The target is an ABM domain-containing protein.

Target sequence: MITRIWHGWTTPDYAAAYEQLLRTEIFPGIAARRVPGYRGLSLLRRDHEDEVEFVTIMWFDSLAAVRAFAGEDYTVAVVPAQARALLTRFDAHSAHYETLVAPPSA

Starting binder: SERARKLAAARKIGESLLEDFLEVETSEEAKKVREKIREKLRENGLESKEEGKEVIRYLVVGAILEDRSGKIPTAEEVEKALQ

Computed backbone of the complex, before any changes:
Amino acid sequence: MITRIWHGWTTPDYAAAYEQLLRTEIFPGIAARRVPGYRGLSLLRRDHEDEVEFVTIMWFDSLAAVRAFAGEDYTVAVVPAQARALLTRFDAHSAHYETLVAPPSA
Amino acid sequence: SERARKLAAARKIGESLLEDFLEVETSEEAKKVREKIREKLRENGLESKEEGKEVIRYLVVGAILEDRSGKIPTAEEVEKALQ
Repeated sequence: MITRIWHGWTTPDYAAAYEQLLRTEIFPGIAARRVPGYRGLSLLRRDHEDEVEFVTIMWFDSLAAVRAFAGEDYTVAVVPAQARALLTRFDAHSAHYETLVAPPSA
Repeated sequence: SERARKLAAARKIGESLLEDFLEVETSEEAKKVREKIREKLRENGLESKEEGKEVIRYLVVGAILEDRSGKIPTAEEVEKALQ
């Protein structure tokens, strides 16, 4: 199983709008694709003094599933235009890990 | 009311910047849109965080509608969705 991790940051006043975009459009759109081997995601938030950090954690059965999601050059981050407009900075590439221990399935 | 008038003015700022917002591809372009929002709020005497948040809310709803339809929504369409 592959864990895919990506970071994005907003200004504090954009954080609620970014979360709304993710919850109402981006994440439902990903789920609706029903990518074979995609297992799910978590969204994490951490507030700093001048910015808000968001982490998207995704799980896939294999690199083939990651390629089905992200394309042949699968390390390149999948960042829709609407998200880029709300972010002050973000990872150009997502990090991929072999998953050694994972939480129980829901 | 004065609050309703200020929120309507904020939504007009959002309308004027929606195309710029939708065309953002880089962090520098995103920063320029944020600066334009701040400048337009100041020019209109809209000093509270409430109006700034309404501009951003307008733009996000506009972006969601554009993504779903493939077309830049009208102000009427965005405002209906903001209800």

Every structure and binding effect here is a computational prediction, not a measurement.

## Round 1: position 68

The R68→K variant looks, in prediction, like a worse binder than our baseline, the starting design. R68, on the binder's helix 3, lies against target E25 and forms a salt bridge with it. Lysine keeps the charge but yields no reliable bound structure, so arginine's reach or broad tip may matter.

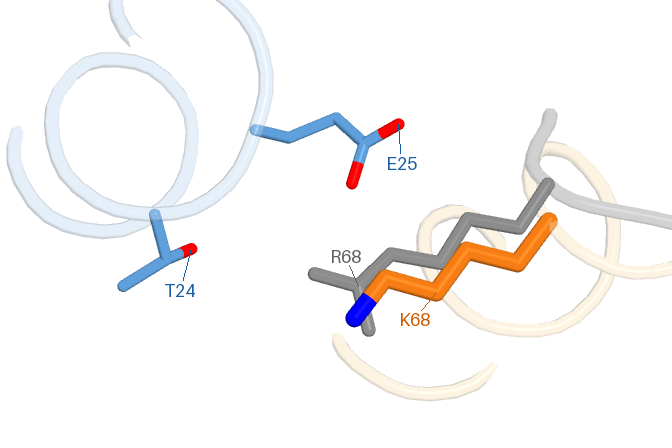
R68→K beside target T24 and E25, with the old side chain gray, the new one orange and target residues blue. Only one of the repeated predictions is pictured each time, with dashes for its possible hydrogen bonds; the description keeps to bonds found in a majority of the models.

## Round 2: positions 24, 63 and 64

For V24→N + A63→N + I64→W, we compute much weaker binding. The binder's loop residue V24 touches target A85, while on helix 3, A63 meets target Q82 and I64 meets target L21 and E25. The variant cannot be placed with confidence. Added polarity or bulk could be responsible, but we can't separate the mutations.

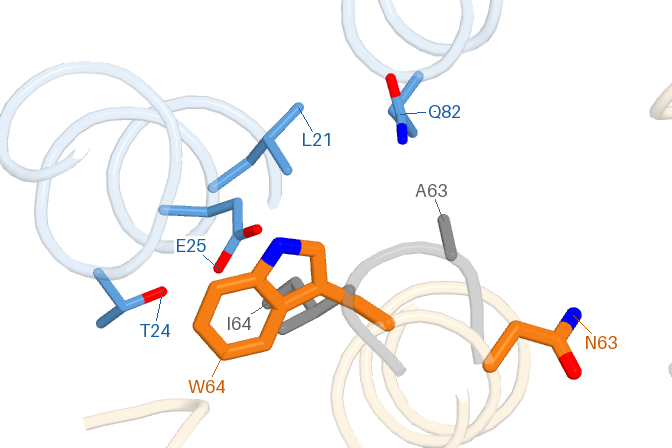
I64→W and A63→N overlaid on the baseline pose, near target L21, T24, E25 and Q82.

## Round 3: phenylalanine at 34

Following R34→F, the modelled complex is far less stable. R34, on binder helix 2, rests against target Y14. You might expect another ring to suit that tyrosine, yet no dependable pose emerges. Perhaps this spot needs a flexible, polar side chain.

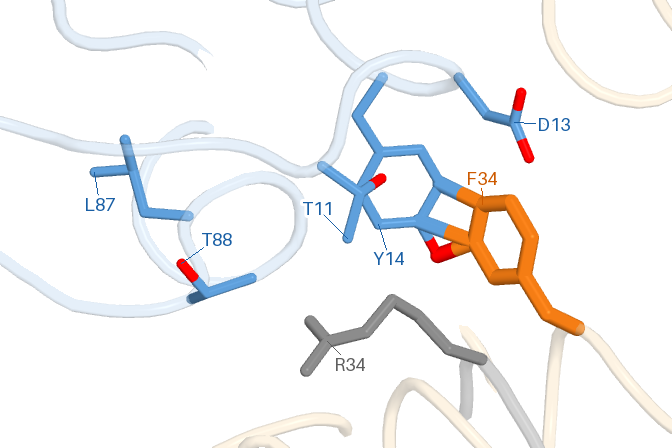
R34→F among target T11, D13, Y14, L87 and T88.

## Round 4: tyrosine at 34

R34→Y is likely a major setback. Tyrosine offers a hydroxyl for hydrogen bonding, but the pose is again uncertain. Neither ring seems able to replace arginine beside target Y14, so we keep the starting design.

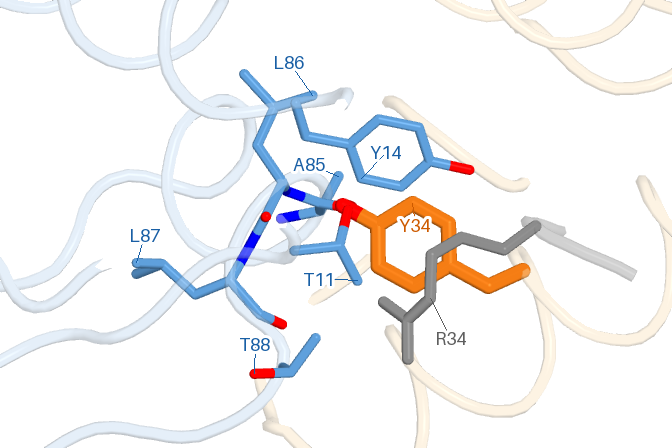
R34→Y near target Y14, A85, L86 and L87.

## Round 5: position 30

The A30→L variant looks like a far better binder in the prediction, and becomes our baseline. On binder helix 2, alanine touches target A85; leucine instead reaches target L87, T88 and F90, plausibly burying more nonpolar surface. Binder R34 also gains a hydrogen bond to the backbone of target A85, while binder I64 loses contact with target E25.

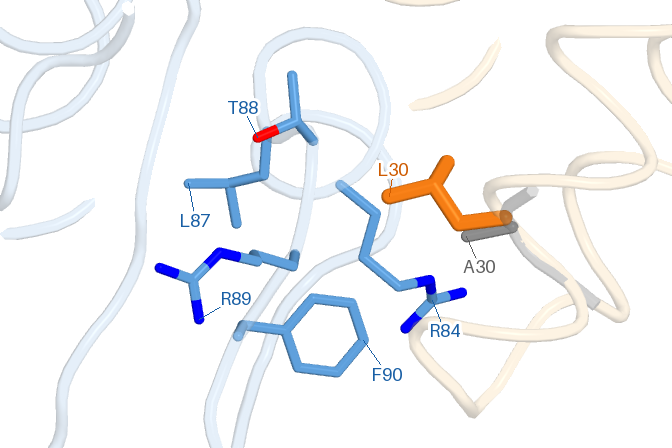
A30→L, with the old binder overlaid on the new pose, near target L87, T88 and F90.

## Round 6: position 74

Computed binding for T74→S is essentially unaltered. Neither side chain in this binder loop steadily touches the target, which probably explains why losing a methyl group matters so little. We keep threonine.

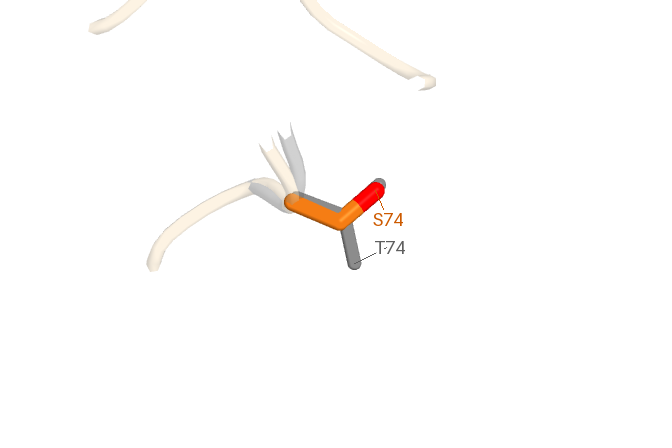
T74→S, with no target residue close enough to draw.

## Round 7: positions 26, 30 and 34

With T26→F + L30→W + R34→F, the complex is predicted to be much less stable. In the baseline, loop residue T26 grazes target F90, L30 sits against target L87, T88 and F90, and R34 hydrogen-bonds to the target backbone at A85 and L87. Phenylalanine's side chain cannot make those bonds, and tryptophan may be too large, though we have no trustworthy pose to check.

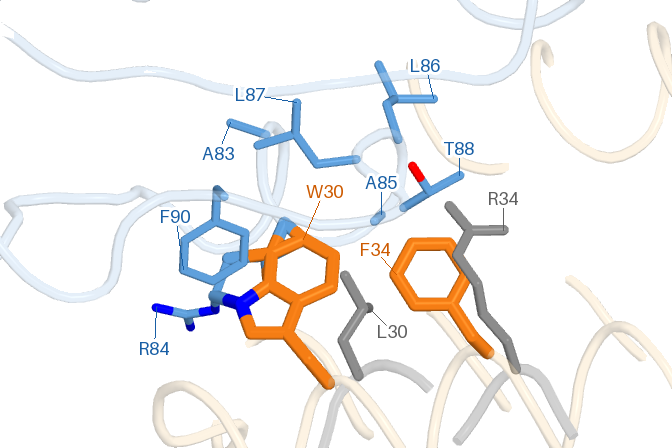
L30→W and R34→F near target A85, L87, T88 and F90.

## Round 8: positions 34, 56 and 75

R34→K + I56→Q + A75→S is likely a large step backward. Yet binder K34 still bonds to the backbone of target A85 and L87, and Q56, on helix 3, still touches target Y14. Binder position 75, on helix 4, has no lasting contact either way. The contacts don't explain this loss.

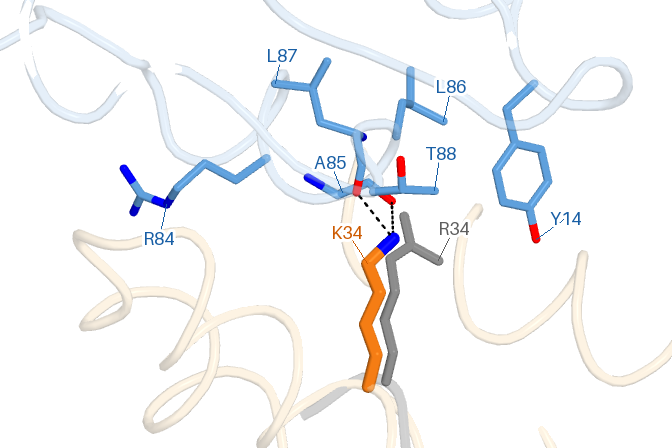
R34→K beside target Y14, A85 and L87.

## Round 9: positions 30, 56 and 60

As modelled, L30→T + I56→K + V60→E looks like a far worse binder, with no settled pose. Threonine shortens the binder's reach toward target F90. The other mutations put charges where binder I56 meets target Y14 and binder V60 meets target L86. Burying charge is usually costly, but we can't single out a culprit.

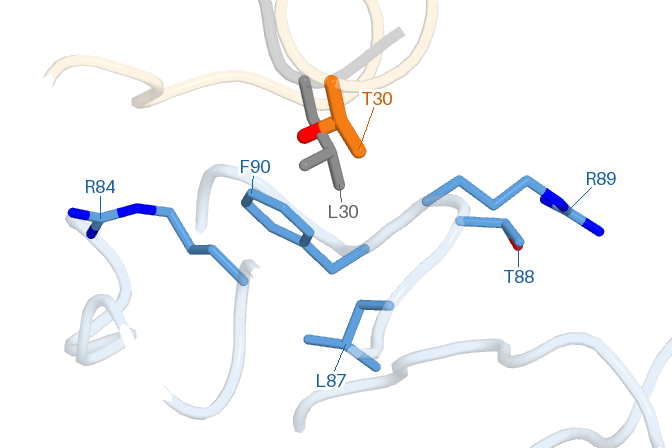
L30→T near target L87, T88 and F90.

## Round 10: positions 24, 53 and 63

The calculation for V24→I + K53→R + A63→S gives weaker binding. Binder I24 keeps valine's backbone hydrogen bond to target R84 and adds packing there, while S63, like alanine, touches target A81 and Q82. On binder helix 3, K53 lies against target D13 and Y14, but R53 only brushes Y14, and binder K49 stops packing against D13. Those losses may outweigh the gain.

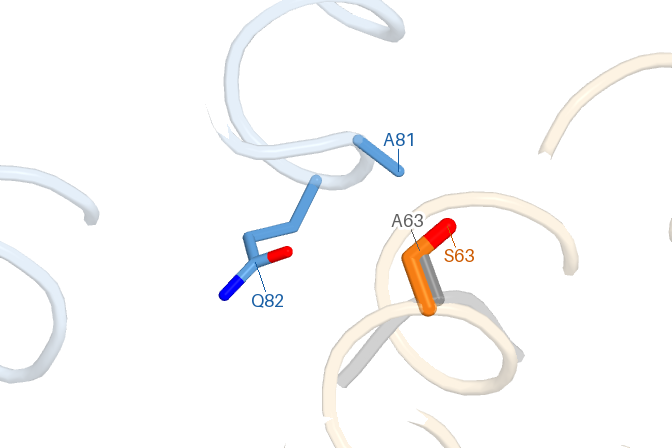
A63→S beside target A81 and Q82.

## Round 11: position 21

After F21→L, the predicted complex is far less stable. F21, on binder helix 1, covers target A81, R84 and A85. With leucine we get no reliable placement, so the contacts can't tell us why. The A30→L design remains our baseline.

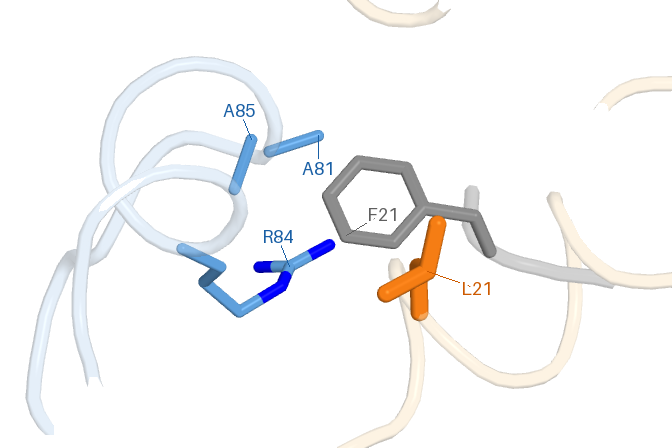
F21→L overlaid on the baseline pose, near target A81, R84 and A85.

## Round 12: position 3

R3→E is likely a wash. It reverses a charge on binder helix 1, where neither residue holds a target contact. Binder K49 loses its packing against target D13, apparently at little cost. We keep arginine.

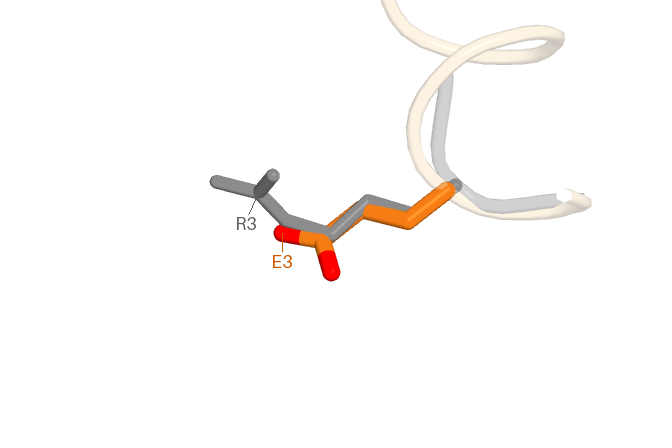
R3→E, with no target residue near enough to show.

## Round 13: positions 12, 21 and 75

The K12→E + F21→L + A75→S variant is predicted to be a better binder, and all three mutations enter the baseline. Binder L21 keeps contact with target R84 and A85 but gives up A81. Binder V24 and L30 now lean on target R84, and I64 regains target E25, while binder K49 and K53 lose packing against target D13.

Remember that F21→L alone fares badly. Its companions, on helices 1 and 4, make no steady target contact before or after. They may act through the binder's fold or charge, but the contacts don't explain the reversal.

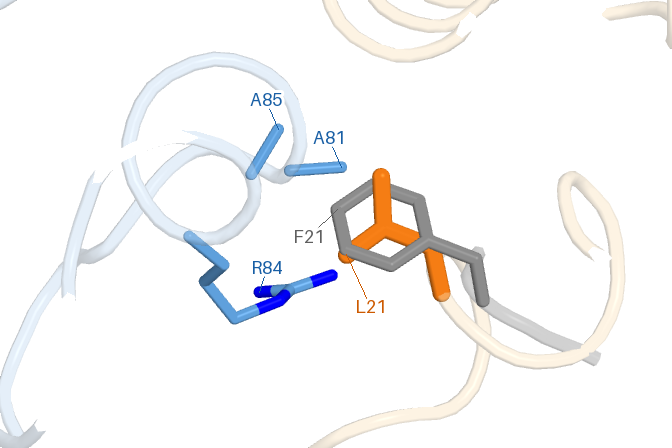
F21→L beside target A81, R84 and A85.

## Round 14: position 71

For K71→R, we compute about the same binding. This binder loop position stays positive and still has no persistent target contact, so an even result makes sense. Lysine stays.

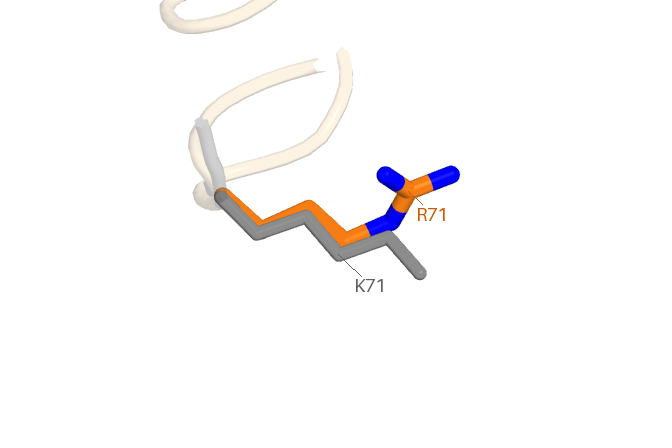
K71→R, with no target residue within drawing distance.

## Round 15: positions 22, 30 and 59

Following L22→F + L30→S + L59→Y, we expect a much less stable complex. Binder L22, on helix 1, hydrogen-bonds through its backbone to target R84, and L59, on helix 3, skims target A85. Binder L30 nestles among target R84, L87, T88 and F90. Serine probably can't fill that space, though the pose is unresolved and either new ring could also interfere.

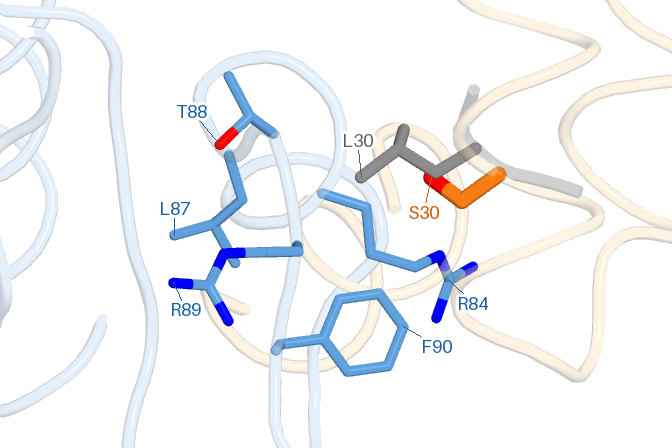
L30→S overlaid on the baseline pose, near target R84, L87, T88 and F90.

## Round 16: positions 34, 56 and 60

R34→N + I56→W + V60→M is likely a severe setback. By now, binder R34 only grazes target L87 and T88. Binder I56 rests on target Y14 and L86, and V60 also meets L86. Larger side chains might crowd this patch, but without a convincing pose that remains a guess.

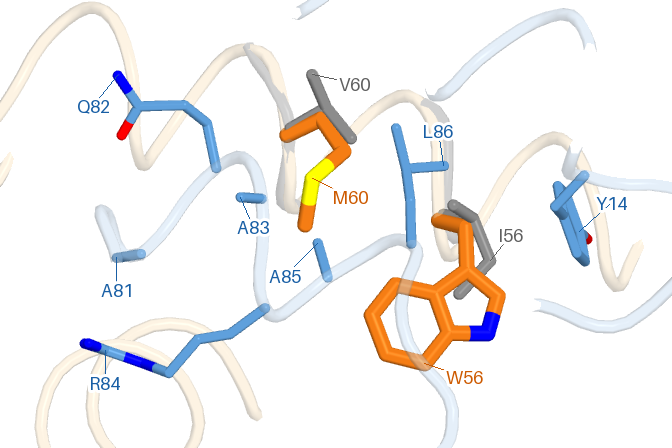
V60→M and I56→W overlaid on the baseline pose, near target Y14, A85 and L86.

## Round 17: position 49

The K49→P variant looks like neither a better nor a worse binder in the model. Proline removes the salt bridge from binder helix 3 to target D13 and makes no steady contact of its own, suggesting that the bridge contributes little. The baseline stands.

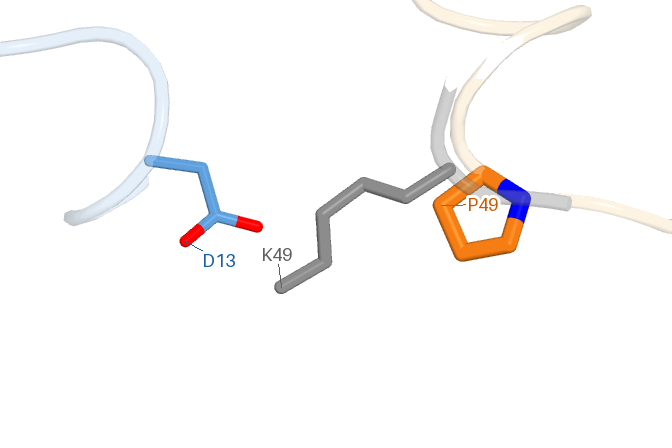
K49→P beside target D13.

## Round 18: position 21 again

Computed binding for L21→F is weaker, so leucine stays. Phenylalanine regains target A81, and binder I56 picks up target A85. But target R84 loses its hydrogen bond to binder L22's backbone and its packing with binder V24 and L30. With E12 and S75 in the binder, leucine seems to allow a closer fit around R84; without them, the preference runs the other way.

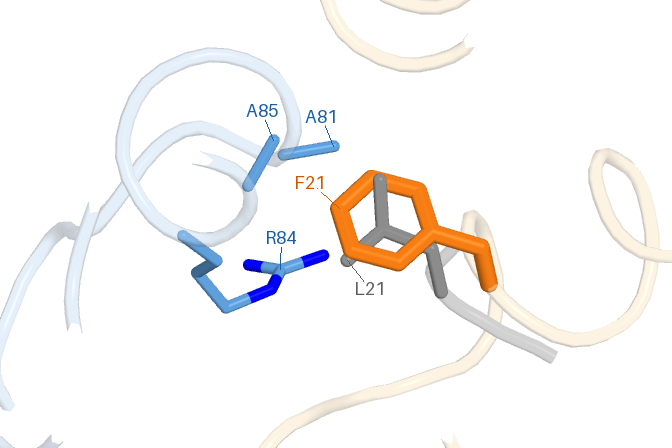
L21→F beside target A81, R84 and A85.

## What this target wants

Our best design carries K12→E + F21→L + A30→L + A75→S. It is predicted to bind far better than the start, with a confidently modelled interface.

Final binder: SERARKLAAAREIGESLLEDLLEVETSEELKKVREKIREKLRENGLESKEEGKEVIRYLVVGAILEDRSGKIPTSEEVEKALQ

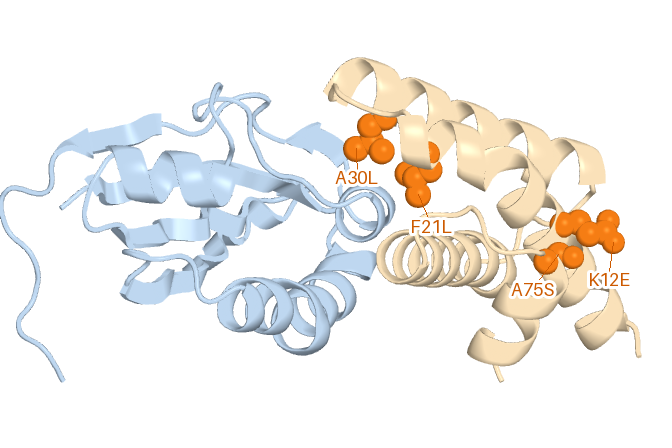
The final complex, with the target pale blue, the binder pale orange and side chains that differ from the start as orange spheres.

So what do the predictions favor? Most clearly, leucine at binder position 30, against target R84, L87, T88 and F90. Around it, the backbones of binder L22 and V24 hydrogen-bond to target R84, and binder S27 bonds to the backbone of target F90. Binder position 21 supplies nonpolar packing, with leucine preferred only in the design carrying E12 and S75.

Along binder helix 3, the favored design keeps modest nonpolar side chains: I56 and V60 at the target's Y14 and L86 patch, and A63 and I64 around target Q82. That evidence is softer, because these positions change only in groups. At binder 68, arginine suits target E25 better than lysine does, while the salt bridge to target D13 looks dispensable.

The predictions argue against aromatic rings at binder position 34, and against combinations that shrink or enlarge L30 or bring charge or bulk to positions 56 and 60.